The target is a four-helix bundle copper-binding protein from Thermofilum, or possibly one domain of it: MSDRRDAKKIMDECISQCMDFVDDCHAKCSENASECMEECSEFPGAYSDQCEEICNDNKNACDHICDEFADKCTDICSKTH

The starting binder is an 80-residue minibinder: MPLTIEELIELILRIAKKQNNPVVQAMAYAMIEIMRAQEEAVEERPIPPEEKEPLKKILERLKRRWLRRLIKFLEKLEKQ

Modelled complex:
């Protein structure tokens, strides 16, 4: 009883850390995208639309990898106890 | 001179290994995948070389900033 309760508590804490990392990962993706967009404004003319599209593509790739990390992280928590 | 992208990635992997934490190690691998995906996004676009080079420089600068922020984040976790 107590051993099983302690193991579940450790797993829940591990998963909580995973979600904190995922939140931080997405926040960094958004921060990078904002800085990317800001830098695009330094190159007027023909670059502007393509620069912003690349910033968005990078954000989408970044967010996708954060989501893949979430899956791997929670899987690790389930297997290590 | 500032560290190369490759040197920053190796520093991230070293910090992650030092913590001996599978979660932190998974984060380091995610960083490497982000770098690979970002390189592909620029190369796949039909952009003239004159316009492509300034965009690559912007992305290079942002990649370095991203990696340094992640290094600082990982070092913070190490001290907890």
């Amino acid at each position: 009883m107590s051993d099983r309760r302690d193991a579940k508590k450790i797993m829940d804490e591990c998963i909580s850390q995973c979600m904190d990392f995922v939140d931080d990962c997405h926040a960094k993706c958004s921060e990078n995208a904002s800085e990317c967009m800001e830098e695009c404004s330094e190159f007027p003319g023909a670059y502007s639309d393509q620069c912003e599209e690349i910033c968005n593509d990078n954000k989408n790739a970044c967010d996708h990898i954060c989501d893949e990390f979430a899956d791997k992280c929670t899987d690790i928590c389930s297997k290590t106890h | 001179m500032p560290l190369t992208i490759e040197e920053l990635i190796e520093l991230i992997l070293r910090i992650a290994k030092k913590q001996n934490n599978p979660v932190v190690q998974a984060m380091a691998y995610a960083m490497i995948e982000i770098m690979r995906a970002q390189e592909e996004a620029v190369e796949e676009r039909p952009i003239p070389p004159e316009e492509k080079e300034p965009l690559k420089k912007i992305l290079e600068r942002l990649k370095r900033r991203w990696l340094r922020r992640l290094i600082k984040f990982l070092e913070k976790l190490e001290k907890q």

The site is almost entirely helical and rich in cysteine. It offers nonpolar side chains such as F21, F43, I54, I65 and F69, along with acidic ones such as E35, E39, D57 and E68.

All structures and outcomes here are model predictions, untested by experiment. Each design mutates the reference, meaning the best design so far, and is compared with it. The first reference is the starting binder, which has no reliable placement on the target.

## Design 1: R61Q

R61Q trades a positive charge in the binder's helix 3 for a neutral amide. R61 has no dependable contacts to lose. In summary, predicted binding moves downward. The binder remains unplaced, so contacts cannot explain the drop.

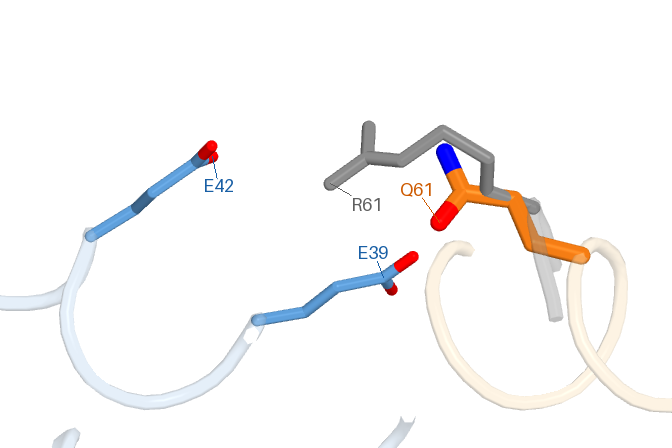
R61Q with target E39 and E42, showing the old side chain in gray, the new one in orange and target residues in blue. Throughout, dashed lines are the polar contacts of just the one model drawn; the text counts only contacts that most of the models share.

## Design 2: R61Y

R61Y puts an aromatic ring at the same position, again with no established contacts to go on. There is reason to expect weaker binding. The pose is still uncertain, and the starting binder stays the reference.

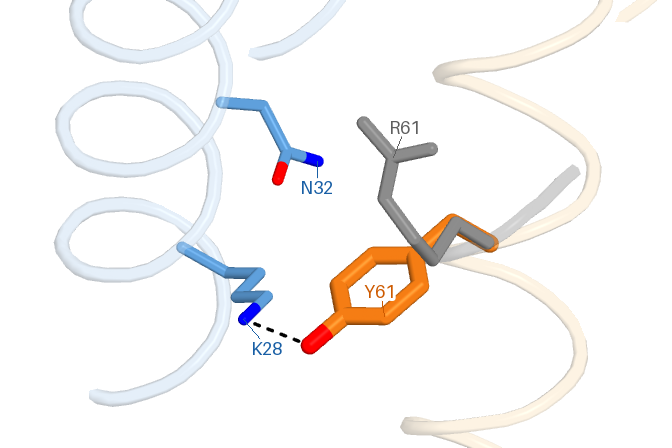
R61Y with target K28 and N32, the old binder laid onto the new pose.

## Design 3: E50Q

E50Q removes a negative charge from binder helix 3 while keeping the side chain's shape. E50 has no known partner. The bottom line is poorer predicted binding. No credible pose emerges to suggest why.

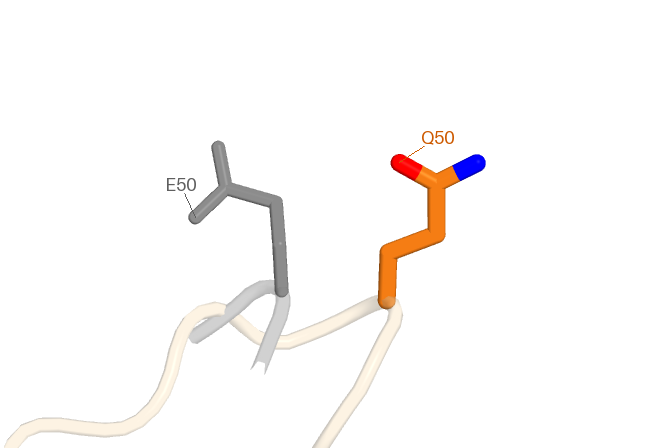
E50Q, with no target residue close enough to draw.

## Design 4: R45E and R61E

These mutations reverse the charges of binder R45, in a loop, and R61, neither yet reliably positioned. With both, binding drops, according to the model. The pose stays unresolved. Extra negative charge may suit an acidic target poorly, but the two effects cannot be separated.

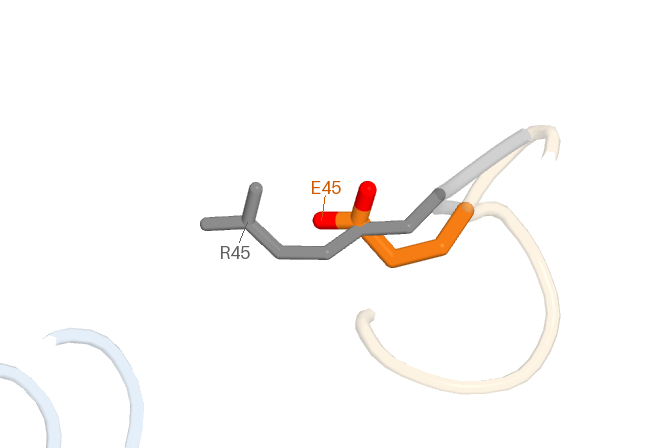
R45E, the old binder laid onto the new pose, with no target residue close enough to draw.

## Design 5: L55M

L55M replaces a branched side chain in binder helix 3 with a longer, more flexible one. L55 has no assignable contacts. Predicted binding moves sharply upward, and this design becomes the reference.

The binder now has a definite pose, with M55 against target F43, C51 and I54. Methionine probably adapts to this nonpolar patch in a way leucine cannot.

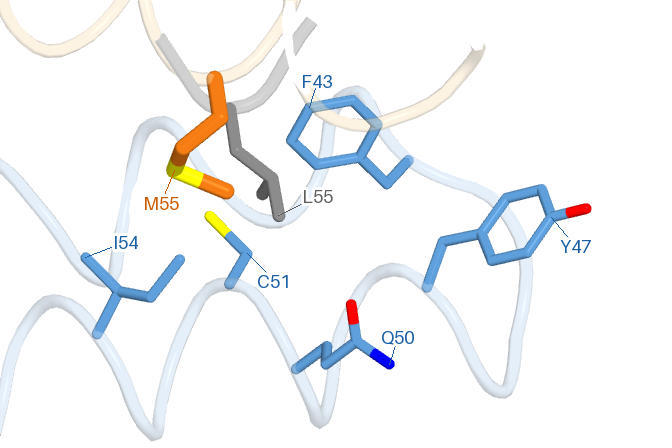
L55M with target F43, Y47, Q50, C51 and I54.

## Design 6: A41N

Binder A41, in helix 2, only grazes target N58, and A41N gives it a polar amide. We can expect stronger binding, so A41N joins L55M in the reference. N41 hydrogen-bonds to N58, likely because it has the reach and the donor and acceptor groups that alanine lacks.

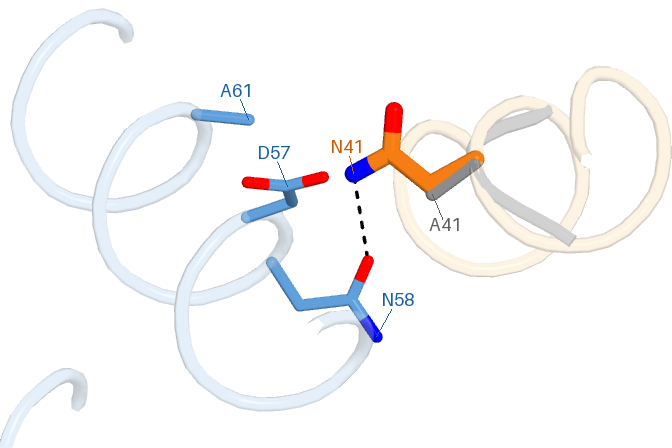
A41N with target D57, N58 and A61.

## Design 7: I47H and W66R

Binder I47, in a loop, brushes target Q50 and I54, while W66 in helix 3 rests against K28 and N32. Both become more polar. The upshot is much poorer predicted binding, and the binder loses its clear placement. Removing tryptophan's broad packing surface is a plausible cause, though I47H may contribute.

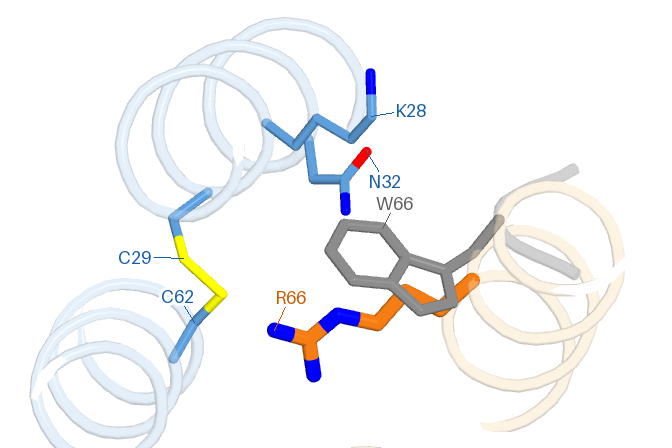
W66R with target K28, C29, N32 and C62.

## Design 8: R65I

Binder R65, in helix 3, forms a salt bridge with target E35. R65I makes it short and nonpolar. Modelled binding falls steeply.

I65 hardly reaches E35, and binder R61 also loses its salt bridge to target E42. Binder N41 gains a hydrogen bond to the backbone of target D57, apparently too little to compensate. This acidic stretch seems to need a long, positive partner.

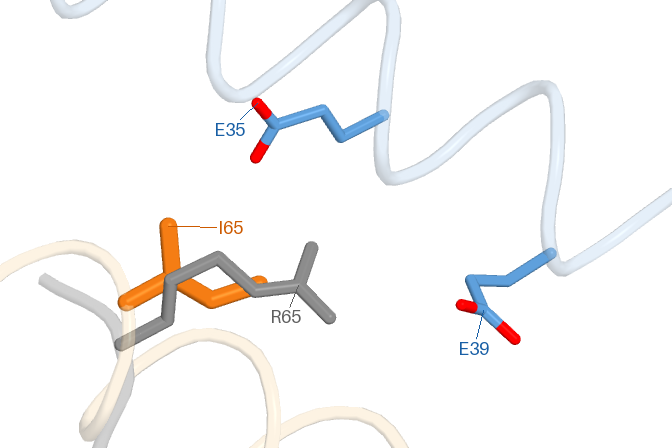
R65I with target E35 and E39.

## Design 9: V23F and A30F

In binder helix 2, V23 nestles among target Q17, C18, F21 and C73, and A30 lies against F69. Both become phenylalanine. The predicted direction for binding is far downward, with no trustworthy pose. These small residues already meet the target, so either ring could crowd the interface.

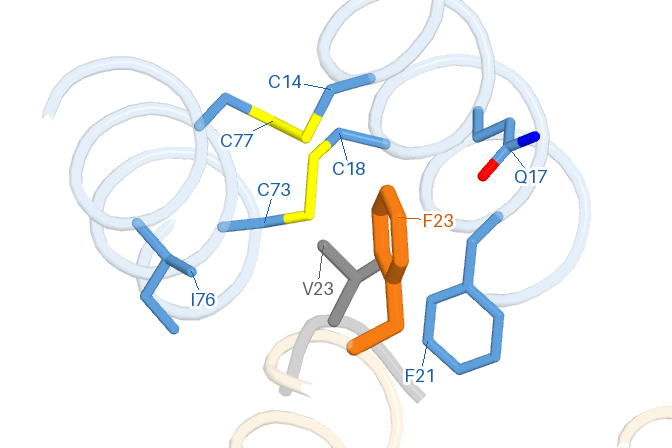
V23F with target C14, Q17, C18, F21, C73, I76 and C77.

## Design 10: E33K and Q38M

Binder E33, in helix 2, leans on target I65 but sits close to the like charge of E68. Q38, in the same helix, contacts target N58. E33K reverses the charge and Q38M removes an amide. Together they are expected to strengthen binding, and both enter the reference.

K33 keeps the I65 contact and forms a salt bridge with E68, while M38 still lies against N58. Binder N41 gains a hydrogen bond to the target's D57 backbone, and binder E51 gains one to target Q50. Turning repulsion into attraction is an appealing explanation, but neither mutation is tested alone.

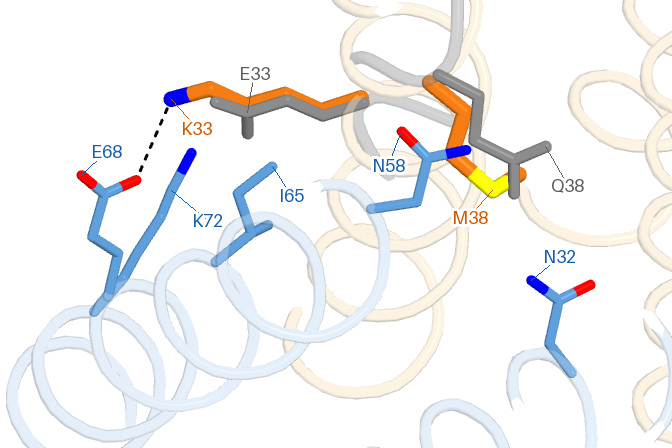
E33K and Q38M with target N32, N58, I65, E68 and K72.

## Design 11: N41E

Binder N41 now hydrogen-bonds to target N58 and the backbone of D57. N41E lengthens it and adds negative charge. The result is far poorer predicted binding, and the pose becomes uncertain. Glutamate cannot donate hydrogen bonds as the amide does, and D57 probably repels it.

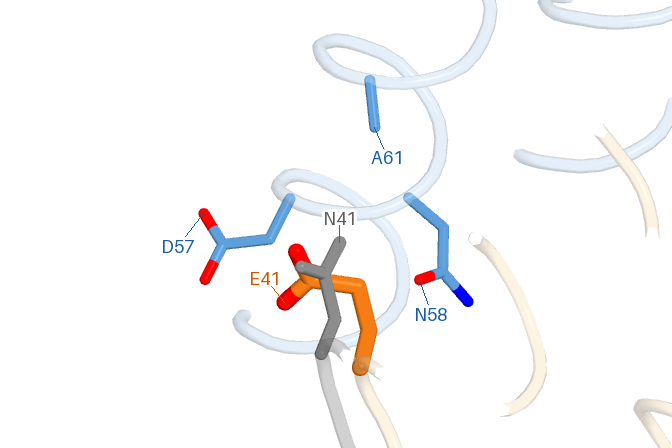
N41E with target D57, N58 and A61.

## Design 12: L62I

Binder L62, in helix 3, sits against target E35 and C36. L62I keeps its size but moves the branch closer to the backbone. Binding drops in the model. I62 retains C36 but loses E35, which suggests that leucine's shape covers this surface better.

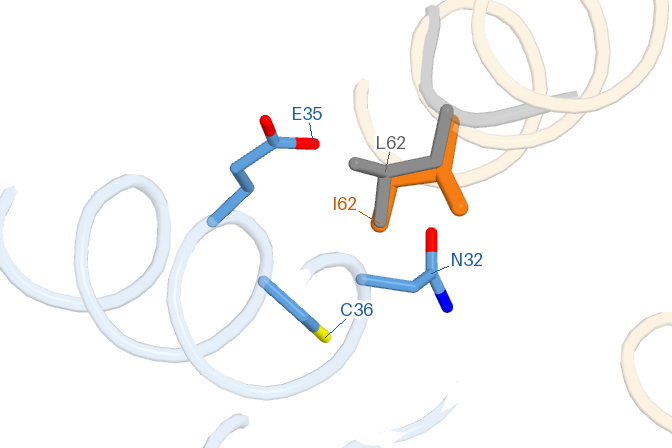
L62I with target N32, E35 and C36.

## Design 13: P22M and M27L

In binder helix 2, P22 touches target I76, and M27 lies against F21 and F69. The first becomes long and flexible, the second shorter and branched. Predicted binding heads sharply downward, and no convincing pose remains. Either change could disturb the nonpolar fit, and this pair cannot tell us which.

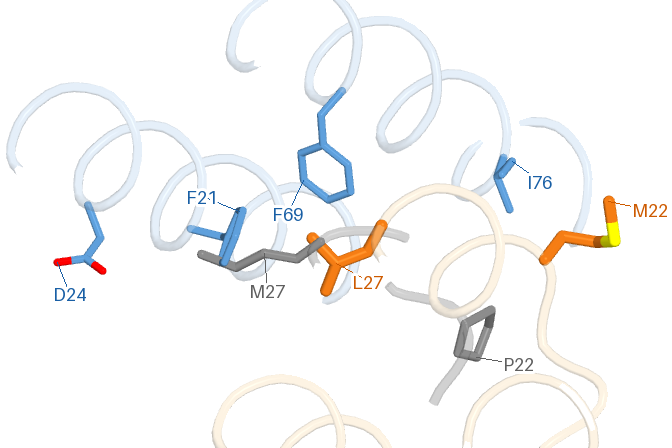
P22M and M27L with target F21, D24, F69 and I76.

## Design 14: M27I

M27I changes only the binder methionine that contacts target F21 and F69. There is reason to expect much weaker binding.

I27 still touches both rings, but binder V23 loses target Q17 and C18, and binder V24 loses F21. A branched residue may shift this end of the helix where methionine bends to fit, an idea also consistent with the design containing M27L. A mutation can keep its own contacts yet cost its neighbors theirs.

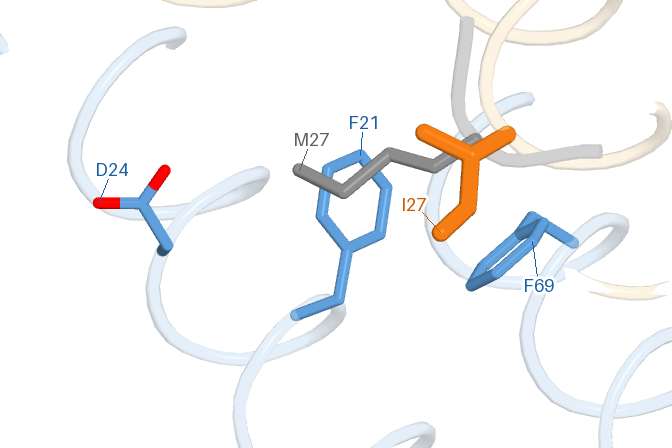
M27I with target F21, D24 and F69.

## Design 15: K33P and R65I

Binder K33 contacts target I65 and pairs with E68, while binder R65 now bridges to both E35 and E39. The mutations remove both charges. The bottom line is much poorer predicted binding, without a dependable pose. R65I was already costly alone in an earlier reference, and proline within helix 2 may add a kink, though its share is unknown.

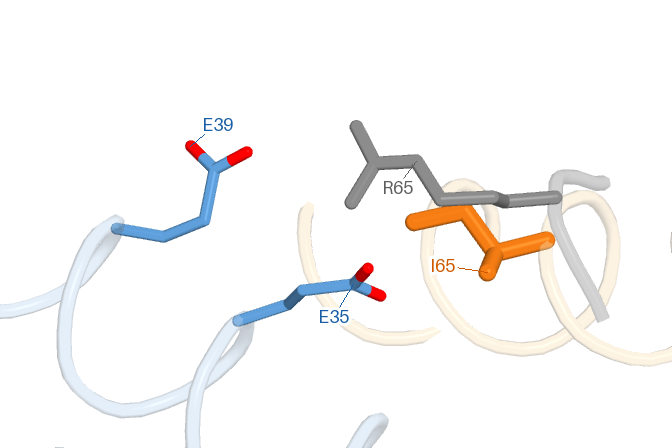
R65I with target E35 and E39, the variant laid onto the earlier design's pose.

## Design 16: P22V

P22V changes only the binder proline that rests on target I76. Modelled binding falls a long way, and the placement becomes unreliable. Proline's compact ring may fit I76 or shape the start of helix 2 in a way that valine, and perhaps the earlier methionine, cannot.

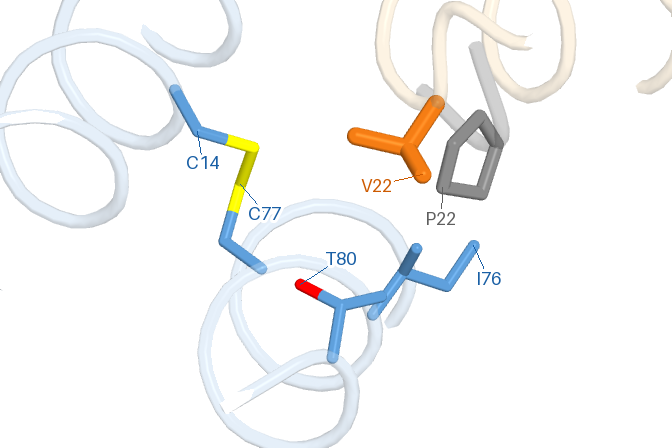
P22V with target C14, I76, C77 and T80.

## Design 17: A26K

Binder A26, in helix 2, sits against target F69. A26K introduces a long, charged side chain. Predicted binding moves far downward, and the model no longer settles on a pose. Lysine probably lacks room here, and burying its charge would be costly.

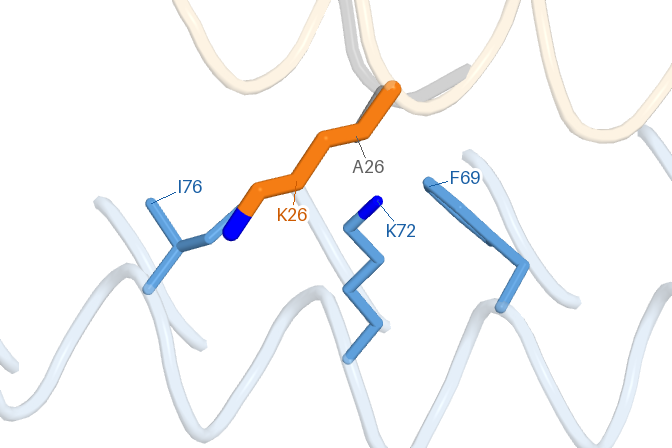
A26K with target F69, K72 and I76, the variant laid onto the earlier design's pose.

## The final design

The best is design 10, carrying L55M, A41N, E33K and Q38M. It has a confidently modelled interface and far better predicted binding than the start.

Its sequence is: MPLTIEELIELILRIAKKQNNPVVQAMAYAMIKIMRAMEENVEERPIPPEEKEPMKKILERLKRRWLRRLIKFLEKLEKQ

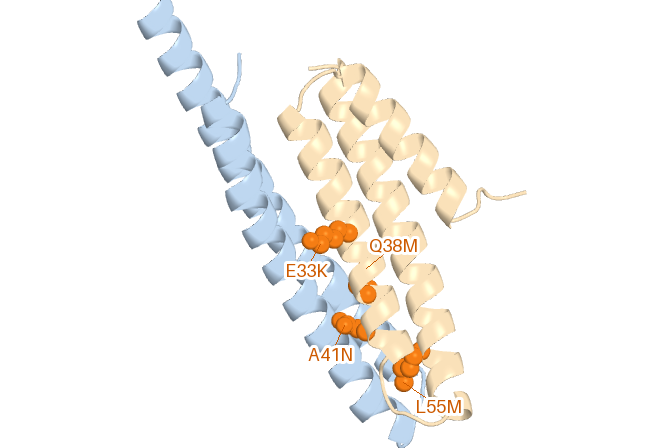
The whole final complex, with the target in pale blue, the binder in pale orange and side chains that differ from the start as orange spheres.

## What this target wants

The predictions favor close nonpolar packing by binder helices 2 and 3. Around target F21, F69 and I76, that means compact residues at binder positions 22, 23, 26 and 30 and a flexible methionine at 27, although the evidence for 23 and 30 comes from a paired change. Near target C51 and I54, they favor methionine at binder position 55, the mutation that first yields a pose. Leucine is preferred to isoleucine at 62, and W66 seems worth keeping against target K28 and N32.

They also favor positive charge opposite the target's acids, most clearly binder R65 facing E35 and E39. Binder R45, R61 and R69 form further salt bridges, as does K33, whose benefit is seen only alongside M38. At binder position 41, a neutral amide suits target N58 and the D57 backbone.

The changes to avoid, on these predictions, are bulk or charge against target F69, negative charge beside D57, loss of the binder's P22 or R65, and isoleucine at binder position 27 or 62, however conservative it looks.